Mutations in a minibinder against a Hirschia thiol-disulfide isomerase

A helical valine, contacted by five side chains of the starting binder, stood out in the site on this target, a thiol-disulfide isomerase from Hirschia. All structures and effects described here were computed, and no binding was measured.

Target: MSLSNIVITSKDTPFNETENASEKLEAARTSSLVRNVPLLILFGGNWCPDARLMSATLEHEDVLNVIGNKFEIVQIDIGKHERNQSLYAALGFEELEGLPAIMVLSPNGELLNKADVFAWRDARNIPTEQFVSSMCSLVD

Starting binder: NLEPYLKITAKDGSSLEFFLDIRVIAMRLIRKDGSMGPALLTFPNKEAAEKVRKENKKELDAILEKALNAKTEKDMEEVAKEFEAFKEKVEKQ

Folding the sequences together gives this model.
Amino acid sequence: MSLSNIVITSKDTPFNETENASEKLEAARTSSLVRNVPLLILFGGNWCPDARLMSATLEHEDVLNVIGNKFEIVQIDIGKHERNQSLYAALGFEELEGLPAIMVLSPNGELLNKADVFAWRDARNIPTEQFVSSMCSLVD
Amino acid sequence: NLEPYLKITAKDGSSLEFFLDIRVIAMRLIRKDGSMGPALLTFPNKEAAEKVRKENKKELDAILEKALNAKTEKDMEEVAKEFEAFKEKVEKQ
């Protein structure tokens, strides 16, 4: 079935506002290294409709059938920019220009998509297959 | 950059790597031909990971000891099978 035909429904609160995000990200970095696949990090918050849609996109079975073996995937709550700022600051971003922000790191921690981190701010207007194709191009 | 806490490399070029992180217990076999056999346990929090490490310390120590004595890819594949069995046991709990 083509990704152009899927319907993605957002959850109300897909971002966990109380978890230890630093530990979650560290575990994801370890898993990325062990699996030898890039780490796809979604930064967002429950207030942001495009972030919620991207979260649902990354959880969708048909999307995961394409990218789940190619990436370790983790999502990090940042609230309205007041939480977990140190995690994206460590990646070179003192602030996020927009949400959702997608950062893709090689297994050794190099940012692969610096030019496109904020390309997904209008996720509701971007076809799912375009997003998936863009992610796949980072590993080929 | 993250590193394995233990890496054993055989003369034939194969290696075993063990990773111990706050929420992850993992092993990776790297074969002579470059193919990889990863096995991971990922936990929802550090307390869950620490409980598994504590409750299974003898079995994990035994696996690591065999890894330290592994001299060939075949030896390393046997260690990897034991780690896979450990992983499956924990996942069924």
């Amino acid at each position: 079935m083509s990704l152009s035909n899927i319907v993605i429904t957002s959850k109300d609160t897909p971002f966990n506002e109380t978890e230890n995000a630093s530990e979650k990200l560290e575990a994801a970095r370890t898993s990325s290294l062990v699996r030898n696949v890039p780490l796809l990090i979604l930064f967002g918050g429950n207030w942001c409709p495009d972030a919620r849609l991207m979260s649902a996109t990354l959880e969708h079975e048909d999307v995961l059938n394409v990218i789940g073996n190619k990436f370790e995937i983790v999502q990090i709550d940042i609230g309205k920019h007041e939480r977990n700022q140190s995690l994206y600051a460590a990646l070179g971003f003192e602030e996020l220009e927009g949400l959702p922000a997608i950062m893709v790191l090689s297994p050794n921690g190099e940012l692969l998509n610096k030019a496109d981190v904020f390309a997904w701010r209008d996720a509701r207007n971007i076809p799912t297959e375009q997003f998936v194709s863009s992610m796949c191009s980072l590993v080929d | 950059n993250l590193e394995p806490y233990l890496k054993i490399t055989a003369k034939d070029g194969s290696s075993l790597e063990f990773f111990l992180d706050i929420r992850v217990i993992a092993m990776r076999l790297i074969r002579k031909d470059g193919s990889m056999g990863p096995a991971l346990l990922t936990f929802p929090n550090k307390e869950a990971a620490e409980k598994v490490r504590k409750e299974n310390k003898k079995e994990l120590d035994a696996i690591l000891e065999k890894a330290l004595n592994a001299k060939t890819e075949k030896d390393m594949e046997e260690v990897a099978k034991e780690f896979e069995a450990f992983k499956e046991k924990v996942e069924k709990q």

That valine, target V34, met F19, A26, R28, P38 and L40 on the strands of the 93-residue binder. Further back along the helix, target E23 and E26 formed an acidic patch. Each step was compared with the reference, the best design up to that point.

Step 1. N to Y at position 1, F to N at 19, I to M at 22 and R to K at 23 were predicted to reduce affinity sharply. No reliable complex was obtained. Binder F19 had covered target L33 and V34, and binder R23 had formed a salt bridge with target E23. Polar asparagine probably suited the hydrophobic pair poorly, but the effects could not be separated.

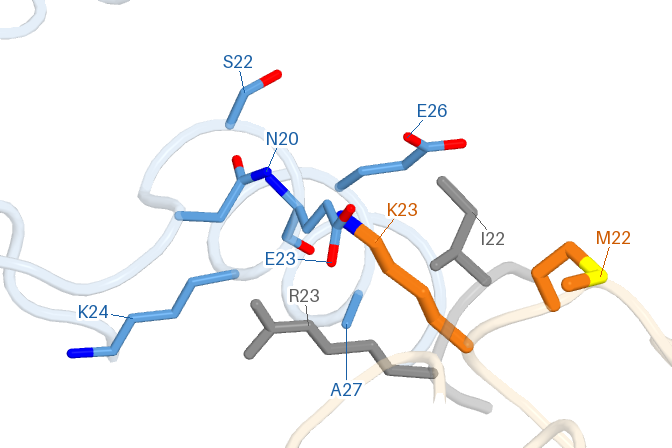
Binder R to K at 23 and I to M at 22, overlaid on the reference pose near target N20, E23, E26 and A27, with old side chains gray, new ones orange and target residues blue. In every panel, a dashed line is a polar contact in that particular model; the discussion ignores those that don't recur across predictions.

Step 2. For D to N at position 12, I to T at 30 and L to I at 40, tighter binding was computed. Binder I40 kept the leucine's contacts with target S31 and V34 and also reached R35, while the other two positions made no persistent contact. Better packing was a plausible but unisolated cause. All three mutations entered the reference.

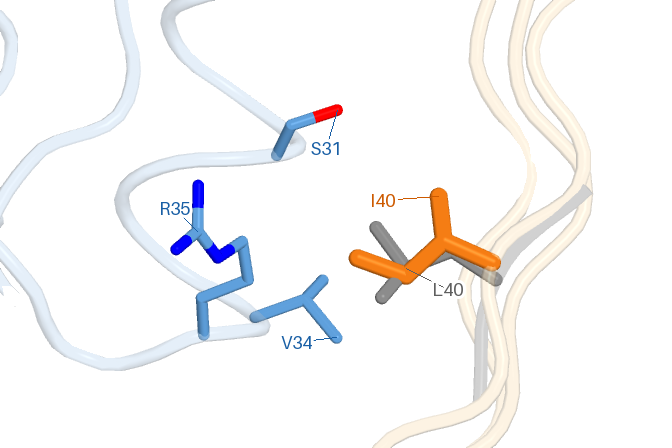
Binder L to I at 40, beside target S31, V34 and R35.

Step 3. The variant with R to A at position 23, R to S at 28 and I to M at 40 looked like a far worse binder in the prediction. Its placement was uncertain. Alanine could not keep the salt bridge to target E23, and serine was probably too short to replace the hydrogen bonds from binder R28 to the backbone of target L33 and V34.

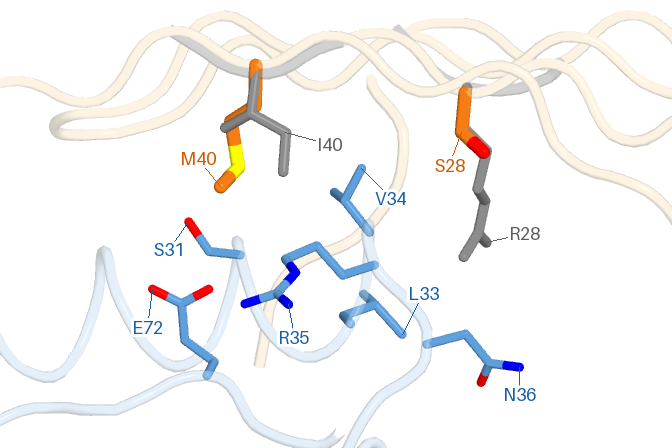
Binder I to M at 40 and R to S at 28, overlaid on the reference pose near target S31, L33, V34 and R35.

Step 4. With R to I at position 28 alone, predicted binding fell steeply. The model found no dependable pose. Isoleucine offered hydrophobic surface for target V34 but no side-chain hydrogen bond donor, which suggested that the arginine's bonds to the backbone near the helix end mattered.

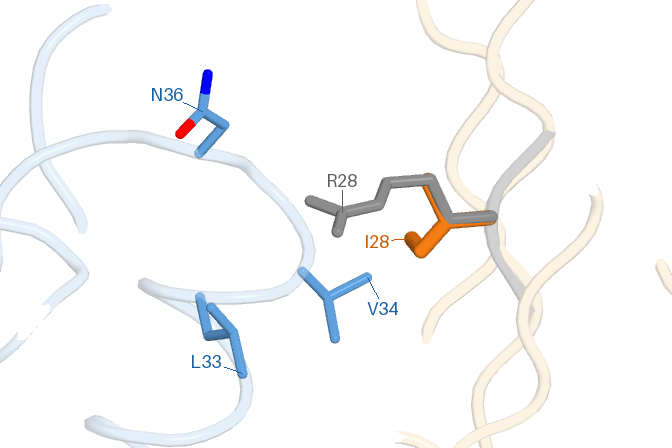
Binder R to I at 28, overlaid on the reference pose near target L33, V34 and N36.

Step 5. The predicted result of R to Y at position 23, M to S at 36 and P to L at 38 was a loss. Binder Y23 hydrogen-bonded to target E26 but gave up the E23 salt bridge and the bond to the N20 backbone. Binder S36 lost target N36, and binder L2 left target R29 and T30. New packing by binder L38 on target R35 and binder T42 on target A27 apparently did not compensate.

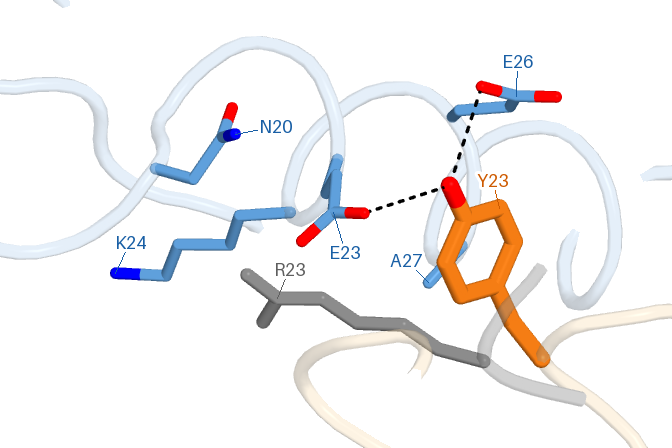
Binder R to Y at 23, with target N20, E23, E26 and A27.

Step 6. Next came L to M at position 2, D to L at 21, R to H at 23 and K to R at 46, which greatly hurt modelled binding. Binder M2 traded target R29 for L33. Leucine at 21 removed a negative charge near target E26, but also the reference's hydrogen bond to target T30. Binder H23 kept only a hydrogen bond to target E23, and a new salt bridge to that residue from binder R46 did not rescue the variant.

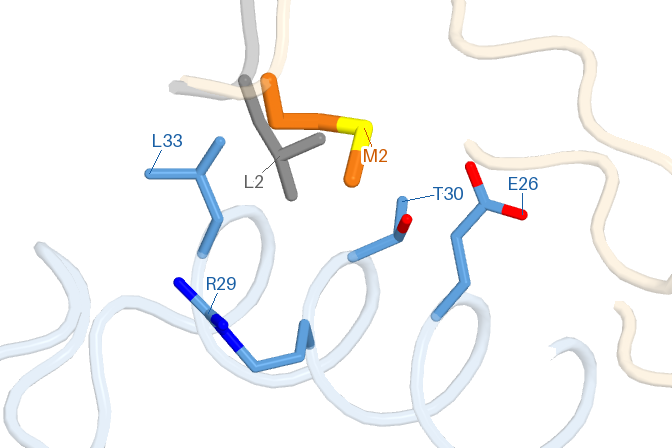
Binder L to M at 2, with target E26, R29, T30 and L33.

Step 7. V to P at position 24 was predicted to be strongly affinity-reducing. The binder could no longer be placed with confidence. The valine had rested on target A27 and T30, and proline, lacking a backbone amide hydrogen, may have distorted the strand there.

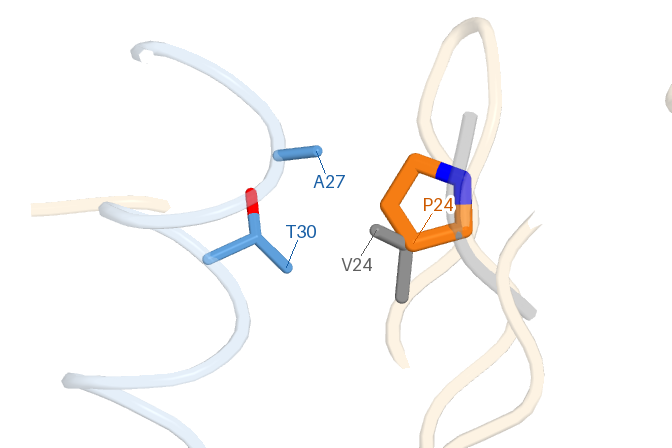
Binder V to P at 24, overlaid on the reference pose near target A27 and T30.

Step 8. Weaker binding was computed for V to I at position 24. Isoleucine retained target A27 and T30 and added S31, so lost contacts did not explain the result. The space against the helix may have been too tight for an extra carbon.

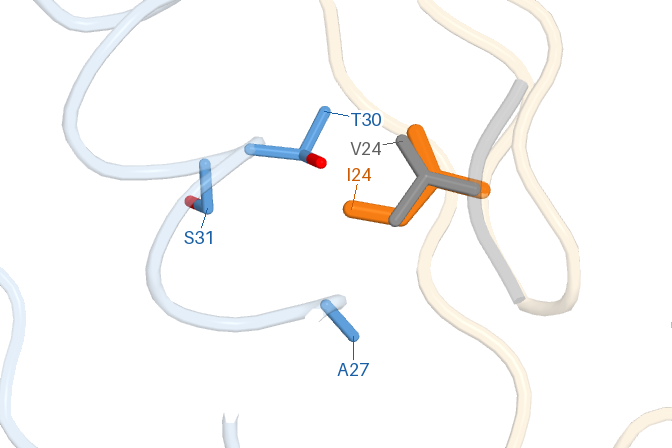
Binder V to I at 24, against target A27, T30 and S31.

Step 9. The variant with L to M at position 2, R to Q at 28 and T to S at 42 was modelled as a much poorer binder. No trustworthy pose emerged. Binder L2 had lain against target R29 and T30, whereas binder T42 had only grazed the helix. Consistent with step 4, the shorter, neutral glutamine may have failed to replace the arginine's hydrogen bonds.

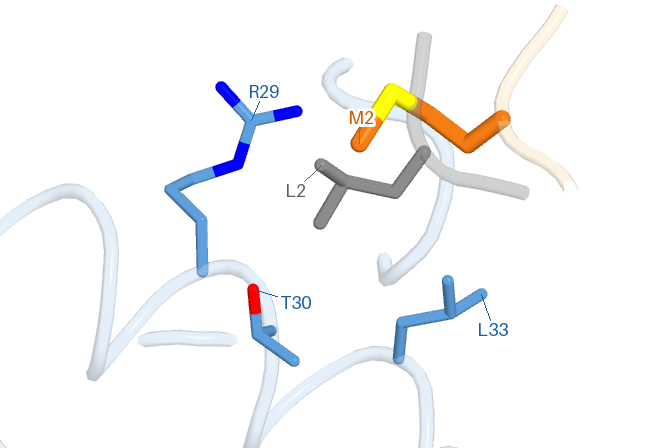
Binder L to M at 2, overlaid on the reference pose near target R29, T30 and L33.

Step 10. With P to L at position 4, D to S at 21, T to I at 30 and I to E at 40, expected binding dropped sharply. The arrangement of the complex was unresolved. Binder positions 4 and 30 had made no lasting contact. Glutamate at 40 replaced a hydrophobic group beside target V34 with a charge, a possible cause despite the nearby target R35.

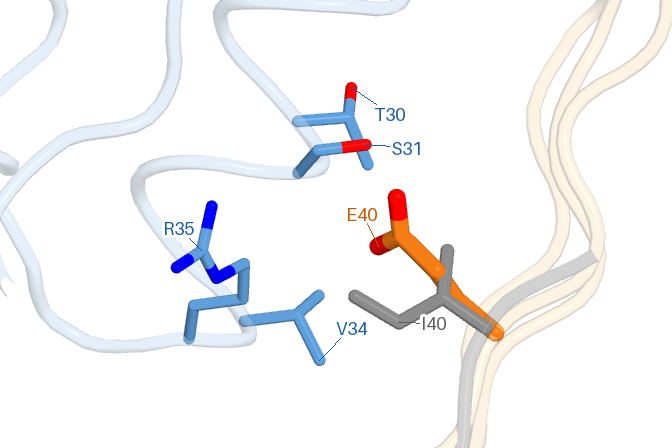
Binder I to E at 40, overlaid on the reference pose near target S31, V34 and R35.

Step 11. The prediction for V to I at position 24, M to R at 36 and K to N at 46 was a large loss. Binder I24 again reached target S31, binder R36 still met target N36, and position 46 still only brushed target E23. The drop exceeded that of step 8, suggesting an added cost from the other mutations that the contacts did not explain.

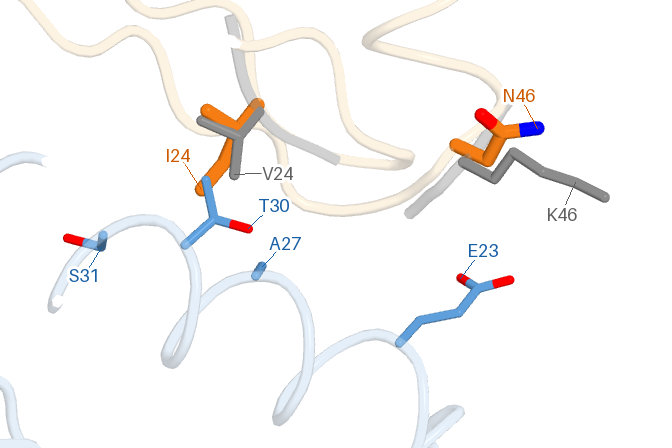
Binder V to I at 24 and K to N at 46, with target E23, A27, T30 and S31.

Step 12. Combining L to Q at position 2, R to M at 23, M to T at 36 and N to Y at 45 badly impaired predicted binding. No binding mode was well defined. Methionine at 23 kept a long side chain but lacked the charge to pair with target E23. Packing at binder positions 2 and 36 may also have suffered.

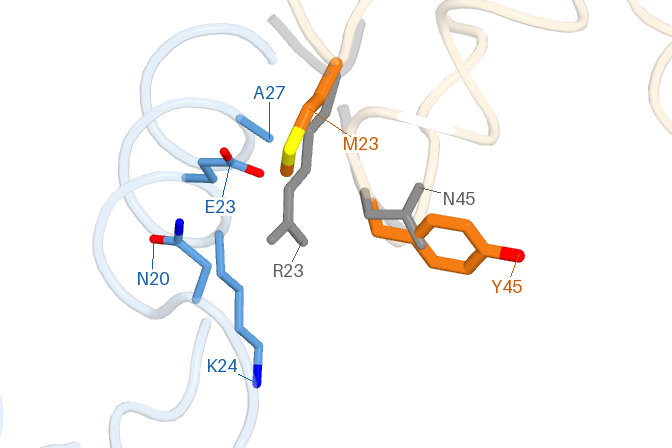
Binder R to M at 23 and N to Y at 45, overlaid on the reference pose near target N20, E23, K24 and A27.

Step 13. D to S at position 21, I to P at 22, I to L at 40 and D to E at 75 were together predicted to be roughly affinity-neutral. Binder S21 shed the charge near target E26 but lost the hydrogen bond to target T30. Binder P22 contacted target E26 as well as E23, binder L40 gave up target R35, and position 75 made no stable contact. Gains and losses may have cancelled, and the reference was retained.

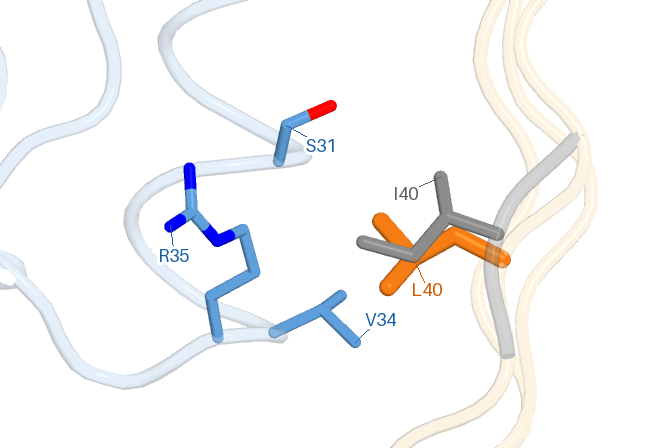
Binder I to L at 40, beside target S31, V34 and R35.

Step 14. For D to T at position 21 alone, computed binding was tighter. Threonine removed the like charge near target E26 and, unlike the earlier leucine and serine, kept the hydrogen bond to target T30. The backbone of binder I22 also gained a hydrogen bond to target E26. Relieving repulsion while preserving the polar contact probably accounted for the gain, and this variant became the reference.

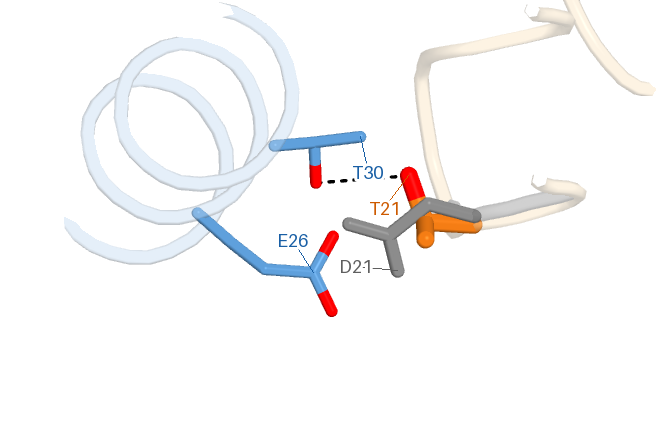
Binder D to T at 21, with target E26 and T30.

Step 15. The variant with N to Y at position 1, T to L at 21 and R to F at 28 looked far weaker in the model. It yielded no credible pose. Binder N1 had been a marginal contact, but leucine and phenylalanine could not supply the side-chain hydrogen bonds to target T30 and to the L33 and V34 backbone.

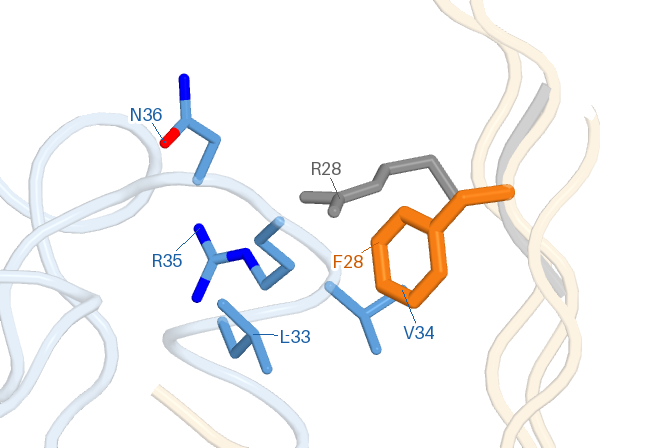
Binder R to F at 28, overlaid on the reference pose near target L33, V34, R35 and N36.

Step 16. With N to Q at position 1, E to G at 3, R to K at 53 and D to E at 75, predicted binding rose. Binder Q1 lost faint contacts with target R29 and N108, binder G3 grazed target L33, and binder L2 left target T30. Positions 53 and 75 had no regular partner. The contacts did not account for the gain, and all four mutations were kept.

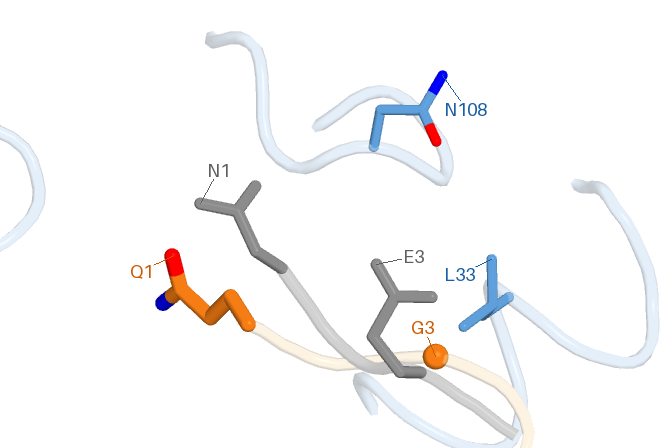
Binder N to Q at 1 and E to G at 3, with target L33 and N108.

The best design overall combined the mutations of steps 2, 14 and 16. It was predicted to bind far better than the start, with a confidently modelled interface.

Final binder: QLGPYLKITAKNGSSLEFFLTIRVIAMRLTRKDGSMGPAILTFPNKEAAEKVKKENKKELDAILEKALNAKTEKEMEEVAKEFEAFKEKVEKQ

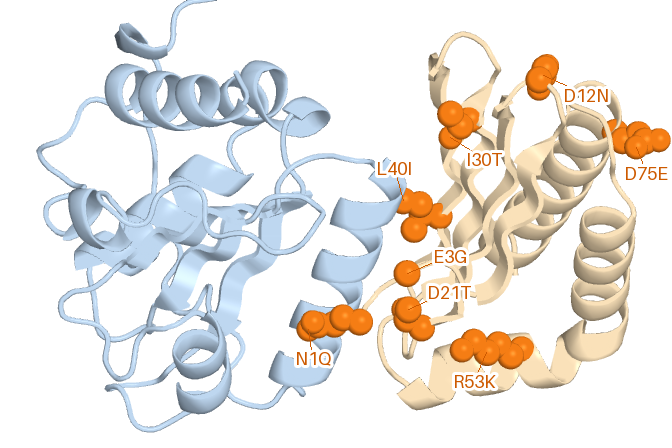
The final complex, with the target pale blue, the binder pale orange and side chains differing from the start as orange spheres.

The predictions favored a hydrophobic cover for target V34, supplied by binder F19, A26, P38 and I40, although leucine at 40 also appeared workable. Arginines flanked it on the binder: R28 bonded to the backbone of target L33 and V34, and R23 paired with target E23. Every variant replacing either fared worse, though only position 28 was tested alone. Between them, the models preferred a compact valine at binder position 24, against target A27 and T30, and a neutral threonine at 21 that hydrogen-bonded to target T30. They argued against an acid facing target E26, proline or added bulk at binder position 24 and, less certainly, a charge at 40.